A largely helical protein surface that mixes charged side chains with exposed aromatic rings poses a chemical problem: a binder must cover the rings without leaving nearby polar groups short of partners. Here that surface belongs to a metal-dependent hydrolase from Bacteroidota, and the binder is a 67-residue miniprotein. Every structure and effect described is computed rather than measured.

Target sequence: MDEQLEKAMYPIGRYKTPERYDPQMQDEWINEIEALPNWLDHVIENLDAAHLEVPYREGGWNTRQVIHHIADSHINAYVRHKLTLTEDNPTVKPYDEQRWALLPDVEIVPVNVSITMVHAMHRRWGVMLRNLEPEDWERTYYHPEDDALVPLWTSVDMYAWHGRHHMEQIRSLRERMGW

Starting binder: MPDTSDMSKNEFEDAILRIIVRNGGADEIFELYDEVRDNSEDLEEVKERFIEVMEEFEEENGKELRF

Computed backbone of the complex, before any changes:
């Protein structure tokens, strides 16, 4: 893969699942989740509609699609985490993010609506995660596509990375374009 | 403590958010970010309050902030 393309797609590197649970990393995961809404405000500051239509890389999503995707994917994660905390090994439903990114609301709705959704949800999400007991972090959900039980701590680590990953795709685009 | 005196608005916003990720955020720190972003307060006044808030955070947590 072209080095420039790889860097545009993975500005903070590819996600690597940790080998084991490390409670000392919990604060960093939660800090990332709590900060993301403000990072989104930051990276789109003073961008107009034309800026938001520029793909973050050739053949990729534009910034509008990335922002709506963050809201869509993190709503799913937030619900999955509540189910994990309240049910025994709940089965989660996978979704097709590529097809979701083509739905009419992603095209028509201003990105600030999705950023507002992220602000509201991440506030509640952060409070929930900071008040968990140690044993809560080991609870699992079943992911049918992976045919695997996924611990809550793994899921939280991944979504902390996921939010930062997409935010950095936008920030890196802004830097490359000189905006 | 970083030297904020020469930071642009955008650089200062970035710095606040990086500190939140490194050290955690309190409502007051998030409010400082919003005030800068929205131009709702004089930038130099917010920079002064930022220093006070960071010093209080270090005292309350008994540790030096990571920047």
């Amino acid at each position: 893969m072209d080095e420039q393309l790889e860097k545009a797609m993975y500005p903070i590197g590819r996600y690597k699942t940790p080998e084991r649970y490390d409670p000392q990393m919990q604060d960093e995961w939660i800090n990332e989740i709590e900060a993301l809404p403000n990072w989104l405000d930051h990276v789109i500051e003073n961008l107009d509609a034309a800026h938001l239509e520029v793909p973050y890389r050739e053949g990729g999503w534009n910034t509008r699609q990335v922002i709506h995707h963050i809201a869509d994917s993190h709503i799913n994660a937030y619900v999955r985490h509540k189910l994990t905390l309240t049910e025994d090994n709940p089965t989660v439903k996978p979704y097709d993010e590529q097809r979701w990114a083509l739905l009419p609301d992603v095209e028509i709705v201003p990105v600030n609506v999705s950023i507002t959704m992220v602000h509201a949800m991440h506030r509640r999400w952060g409070v929930m995660l900071r008040n968990l007991e140690p044993e809560d972090w080991e609870r699992t959900y079943y992911h049918p596509e992976d045919d695997a039980l996924v611990p809550l701590w793994t899921s939280v680590d991944m979504y902390a990375w996921h939010g930062r990953h997409h935010m950095e795709q936008i920030r890196s685009l802004r830097e490359r374009m000189g905006w | 403590m970083p030297d904020t005196s020469d930071m642009s608005k955008n650089e200062f916003e970035d710095a606040i958010l990086r500190i939140i990720v490194r050290n955690g955020g309190a409502d007051e720190i998030f409010e400082l970010y919003d005030e800068v972003r929205d131009n709702s307060e004089d930038l130099e006044e917010v920079k002064e309050r930022f220093i006070e808030v960071m010093e209080e955070f270090e005292e309350e947590n008994g540790k030096e902030l990571r920047f």

At the outset, the binder's first helix sets E13, L17 and V21 against target H42, W39 and E32, respectively, while its second places F30 and Y33 on target N38 and H42. All mutations are in the binder, and each mutant is compared with the baseline, the best design so far.

With S8D and L17Y, predicted binding goes up. Leucine 17 packs only on target W39. Tyrosine keeps that contact, extends to target R164 and E32, and hydrogen-bonds to the glutamate. A ring with a polar tip plausibly suits this mixed surface, and position 8 makes no steady contact, although neither mutation is tested alone. Both enter the baseline.

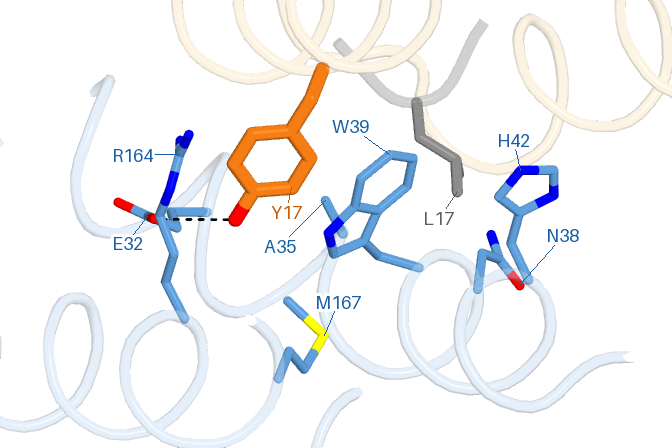
L17Y is shown with the old side chain gray, the new one orange, and target residues including E32, W39 and R164 blue. Dashes in these pictures mark polar contacts in a single prediction; the description keeps to bonds found in a majority of the models.

The R66A mutant is predicted to perform like the baseline. Alanine gives up a salt bridge to target E28, and binder N10 loses a backbone hydrogen bond to target R171. Neither seems essential here, but with nothing gained, R66 stays.

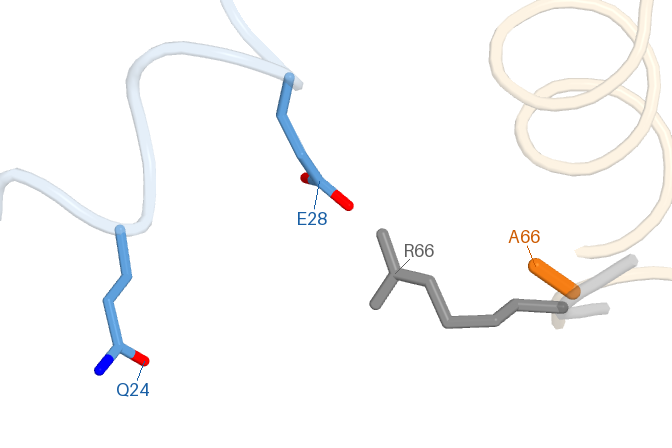
R66A is shown with target Q24 and E28.

E13K with Y17W is expected to weaken binding greatly. In the baseline, both positions pack on target W39; the mutant cannot be placed reliably on the target. Charge reversal, a larger ring or both could be responsible, and the pair is discarded.

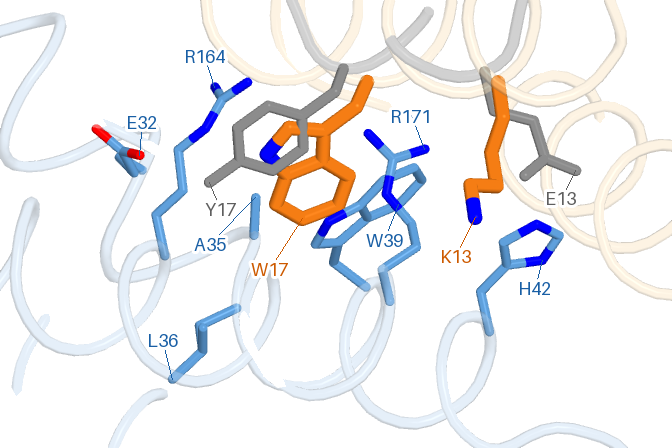
Y17W and E13K are overlaid on the earlier design's pose, near target E32, W39, H42 and R171.

Our model suggests that D27E enhances recognition of the target. Aspartate, in the second helix, hydrogen-bonds to target N38 and forms a salt bridge with target R123, whereas the longer glutamate only grazes N38. These contacts do not explain the gain. E27 is carried forward.

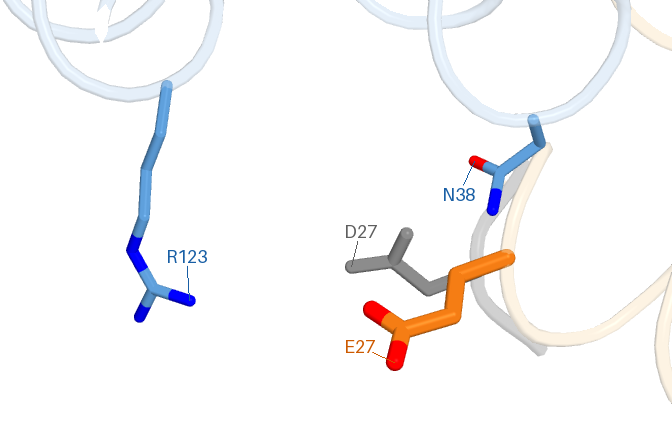
D27E is shown with target N38 and R123.

With V21I and F30R, the binder may well bind far less avidly. Baseline V21 packs on target E28 and E32 and makes a backbone hydrogen bond to target N31, while F30 covers target W39 and H42. No dependable complex emerges for the mutant. Putting a charge between those rings may be costly, but this pair alone cannot assign blame. Neither mutation is kept.

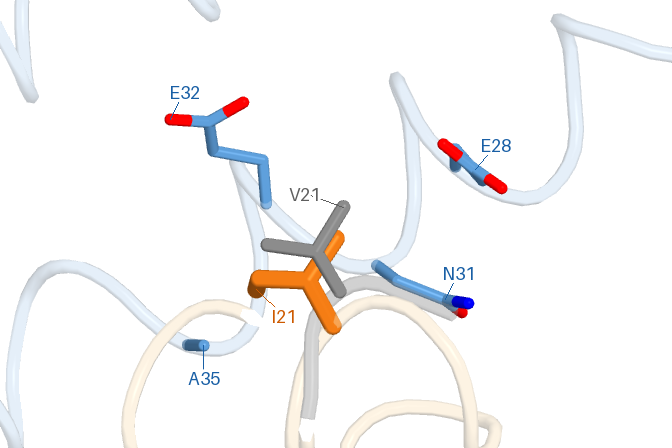
V21I is shown with target E28, N31, E32 and A35.

Swapping in P2V, I16V, I20V and G25M gives a stronger predicted binder. Position 20 brushes target N31 and A35 before and after, and the other three make no lasting contact. Elsewhere, binder D34 gains a hydrogen bond to target H42, while binder E13 stops packing on target W39. The benefit may be indirect, and all four are retained together.

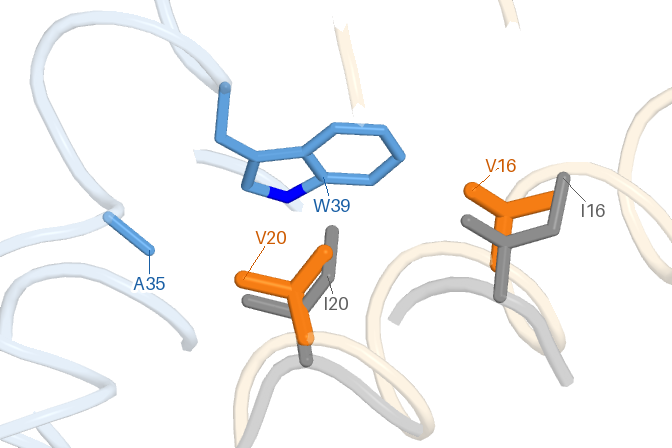
I20V and I16V are shown with target A35 and W39.

For G24H, computed binding drops sharply. This loop glycine lies at the fringe of target N31, and with histidine there the binding mode becomes uncertain. The turn between the helices may need glycine's backbone freedom or small size. G24 stays.

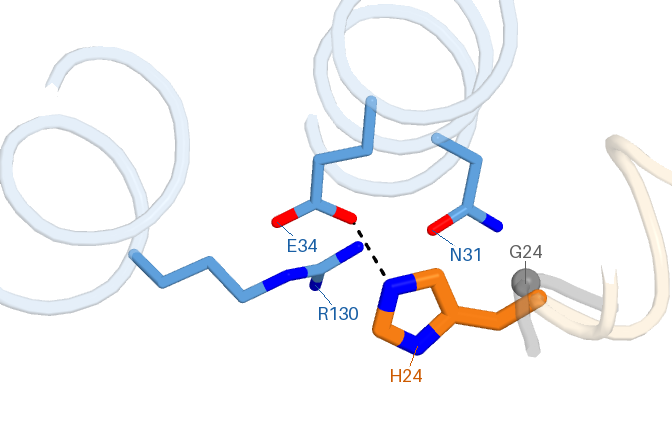
G24H is shown with target N31, E34 and R130.

The mutant combining Y17W, A26Y, Y33F and R37S falls far below the baseline in predicted binding. W17 still packs broadly but loses the hydrogen bond to target E32. Y26 extends from target A35 to E34, and F33 adds target W39 to its H42 contact. S37 reduces a salt bridge with target E45 to a hydrogen bond. Binder E13 gains a salt bridge to target R171, while binder D34 loses its bond to H42. The extra packing may not repay the polar losses, and the set is dropped.

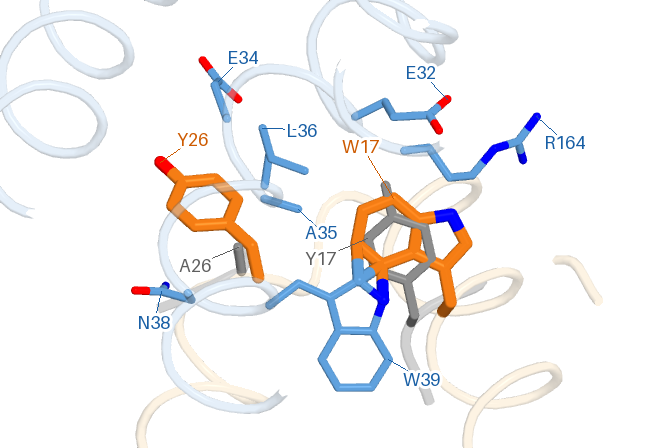
Y17W and A26Y are shown with target residues including E32, E34, A35 and W39.

A15L, N23H and E58M together are expected to improve binding. Positions 15 and 58 have no steady target partner, and histidine 23 skims target N31 much as asparagine does. The salt bridge to target E28 passes from binder R66 to R22. Subtle repositioning could underlie the gain, but no single mutation can be credited. All three join the baseline.

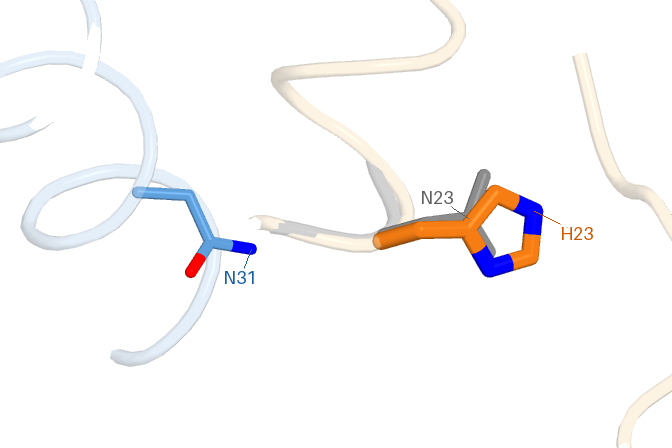
N23H is shown with target N31.

Modelling suggests that R37H hinders recognition. Histidine, shorter and mostly neutral, loses arginine's salt bridge to target E45. Binder N10 picks up packing on target R171, but the acidic binder D34 now sits near E45. Arginine probably supplies a useful countercharge, and it is retained.

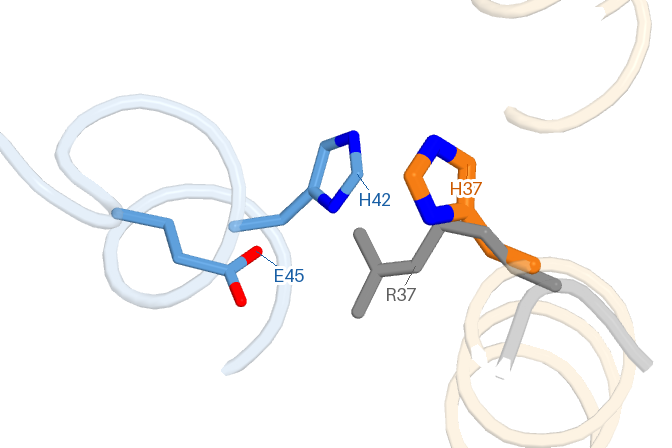
R37H is shown with target H42 and E45.

With V21I alone, the binder is likely to bind about as before. Isoleucine preserves the packing on target E28 and E32 and the backbone bond to target N31. This points to F30R as the culprit in the earlier pair, although the baseline has since changed. V21 remains.

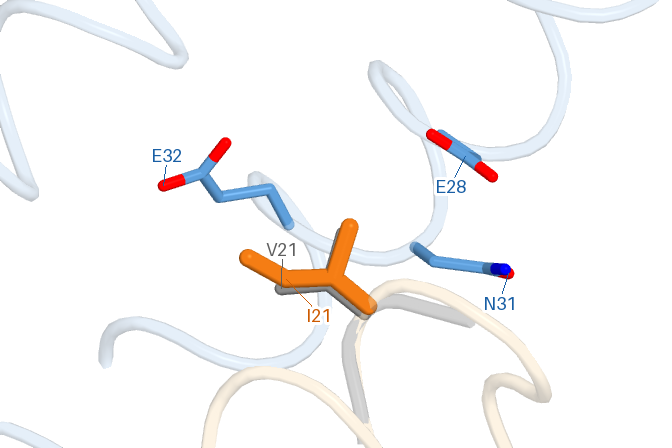
V21I is shown with target E28, N31 and E32.

Introducing Y17M leaves a weaker predicted binder. Methionine packs on target A35 and W39 but abandons E32 and R164. New contacts from binder E13 to W39 and from binder R37 to target H42 do not compensate. This supports a role for tyrosine's reach and hydroxyl, and Y17 stays.

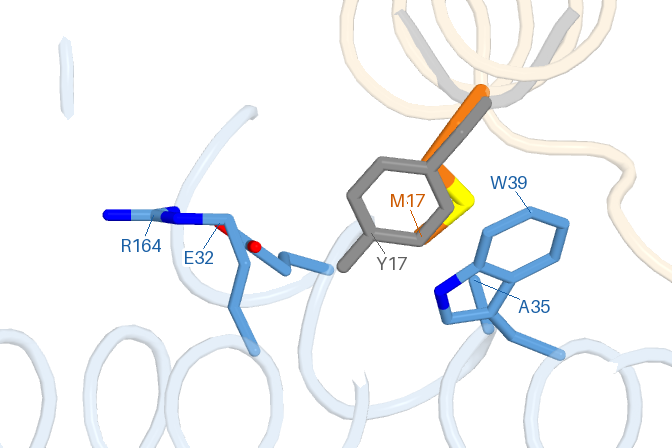
Y17M is shown with target E32, A35, W39 and R164.

On making V20T, predicted binding rises. Valine has only glancing contact with target N31 and A35; threonine, nearly the same shape, hydrogen-bonds to target W39. Binder N10, V16 and Y17 also gain packing on target E175, W39 and M167, respectively. The hydroxyl probably partners the indole NH and helps seat the first helix. T20 enters the baseline.

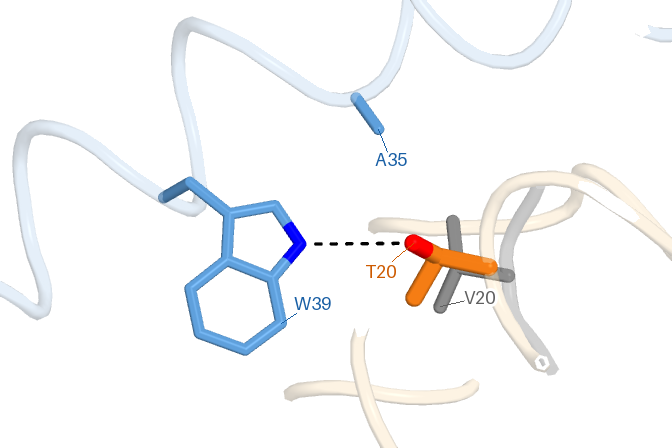
V20T is shown with target A35 and W39.

The E13F and R22I mutant underperforms the baseline in the calculation. Phenylalanine packs on target W39, M167 and R171 but forfeits glutamate's hydrogen bond to target H42. Isoleucine makes a backbone bond to target N31 but loses the salt bridge to target E28, and binder N10 lets go of R171 and E175. Hydrophobic contact seems a poor exchange for these polar pairings, so both mutations are dropped.

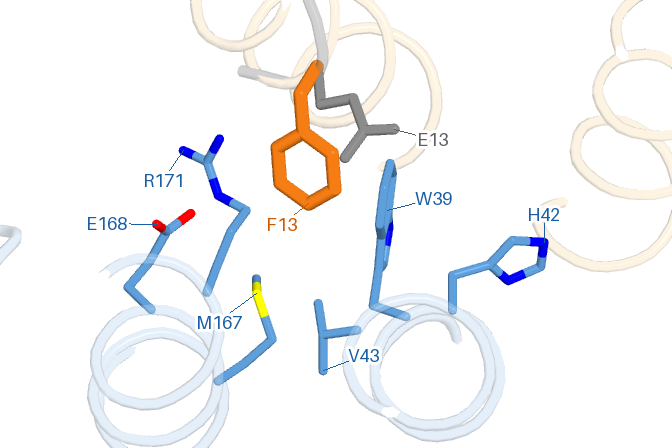
E13F is shown with target residues including W39, H42, M167 and R171.

V21M, F30Y and R37Y are together expected to weaken binding severely. M21 no longer packs on target E28, Y30 loses target H42, and Y37 keeps neither of arginine's links to H42 and target E45. Binder Y33 gains packing on H42, but the recent contacts from V16, Y17 and T20 to target W39 and M167 vanish, and binder K9 approaches the like-charged target R174. The disruption is too widespread to pin on one mutation, and none is kept.

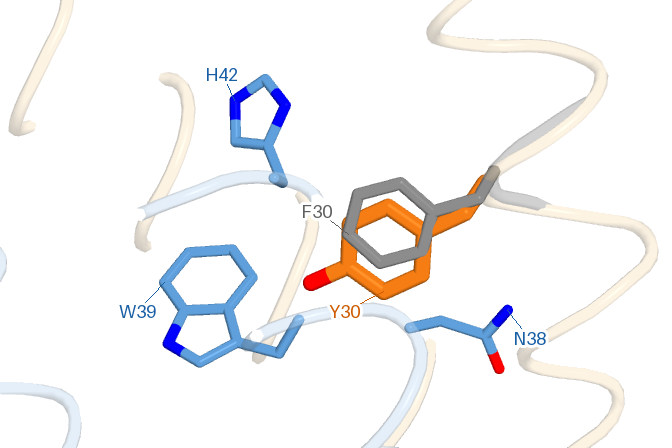
F30Y is shown with target N38, W39 and H42.

According to the model, E27W greatly hinders recognition. Tryptophan, like glutamate, makes only marginal contact with target N38, so the contacts leave the loss unexplained. A bulky nonpolar ring may simply be unsuited to this edge of the interface. E27 stays.

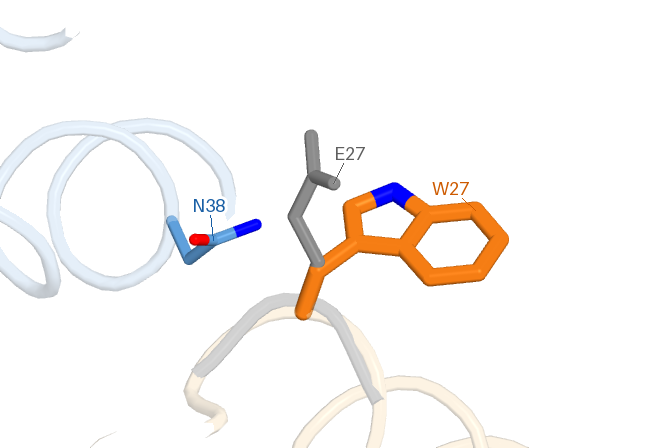
E27W is shown with target N38.

With V21H, the binder probably binds much less avidly. Valine fits against target E28, N31 and E32, whereas the histidine mutant has no trustworthy docked structure. Since isoleucine is tolerated, the position appears to prefer a compact, branched aliphatic group to a polar ring. V21 is kept.

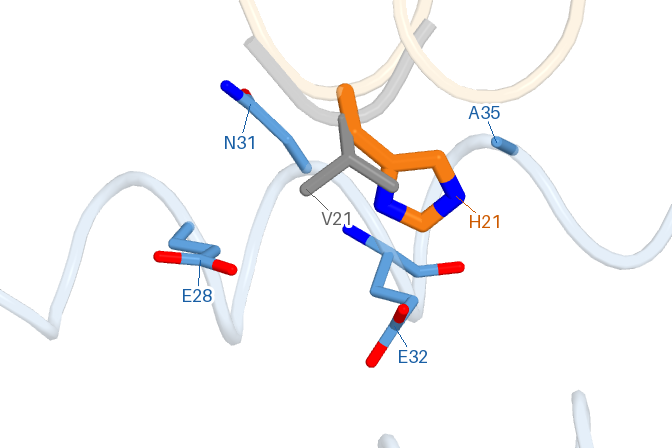
V21H is shown with target E28, N31, E32 and A35.

The best design overall is therefore the baseline established by V20T. Its interface is modelled with confidence, and its predicted binding far exceeds that of the start.

Final binder: MVDTSDMDKNEFEDLVYRITVRHGMAEEIFELYDEVRDNSEDLEEVKERFIEVMEEFMEENGKELRF

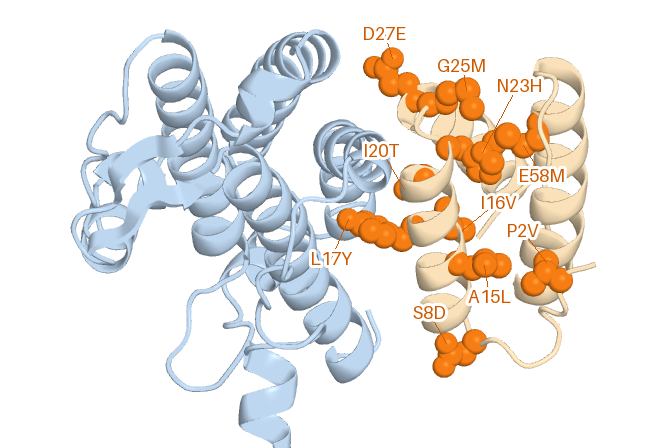
The final complex has the target in pale blue, the binder in pale orange, and side chains that differ from the start as orange spheres.

For this target, the predictions favor a binder that surrounds target W39 with both packing and hydrogen bonding. Binder V16, Y17 and F30 supply the packing, and T20 a small hydroxyl-bearing partner. Tyrosine at 17 also reaches target E32, R164 and M167, phenylalanine at 30 spans target N38 and H42, and valine or isoleucine at 21 fits beside target E28 and E32.

Around this center, the models favor complementary polar groups. Arginine at binder 37 pairs with target E45 and H42, while binder E13 bonds to H42, R22 to target E28, and N10 and D14 to target R171, though these last four are not tested singly. Glycine at 24 and glutamate at 27 are worth keeping despite their scant contact. The predictions argue against rings at 21, 24, 27 and 37, methionine at 17, and, less certainly, arginine at 30, tryptophan at 17, or any trade of polar pairings for hydrophobic bulk.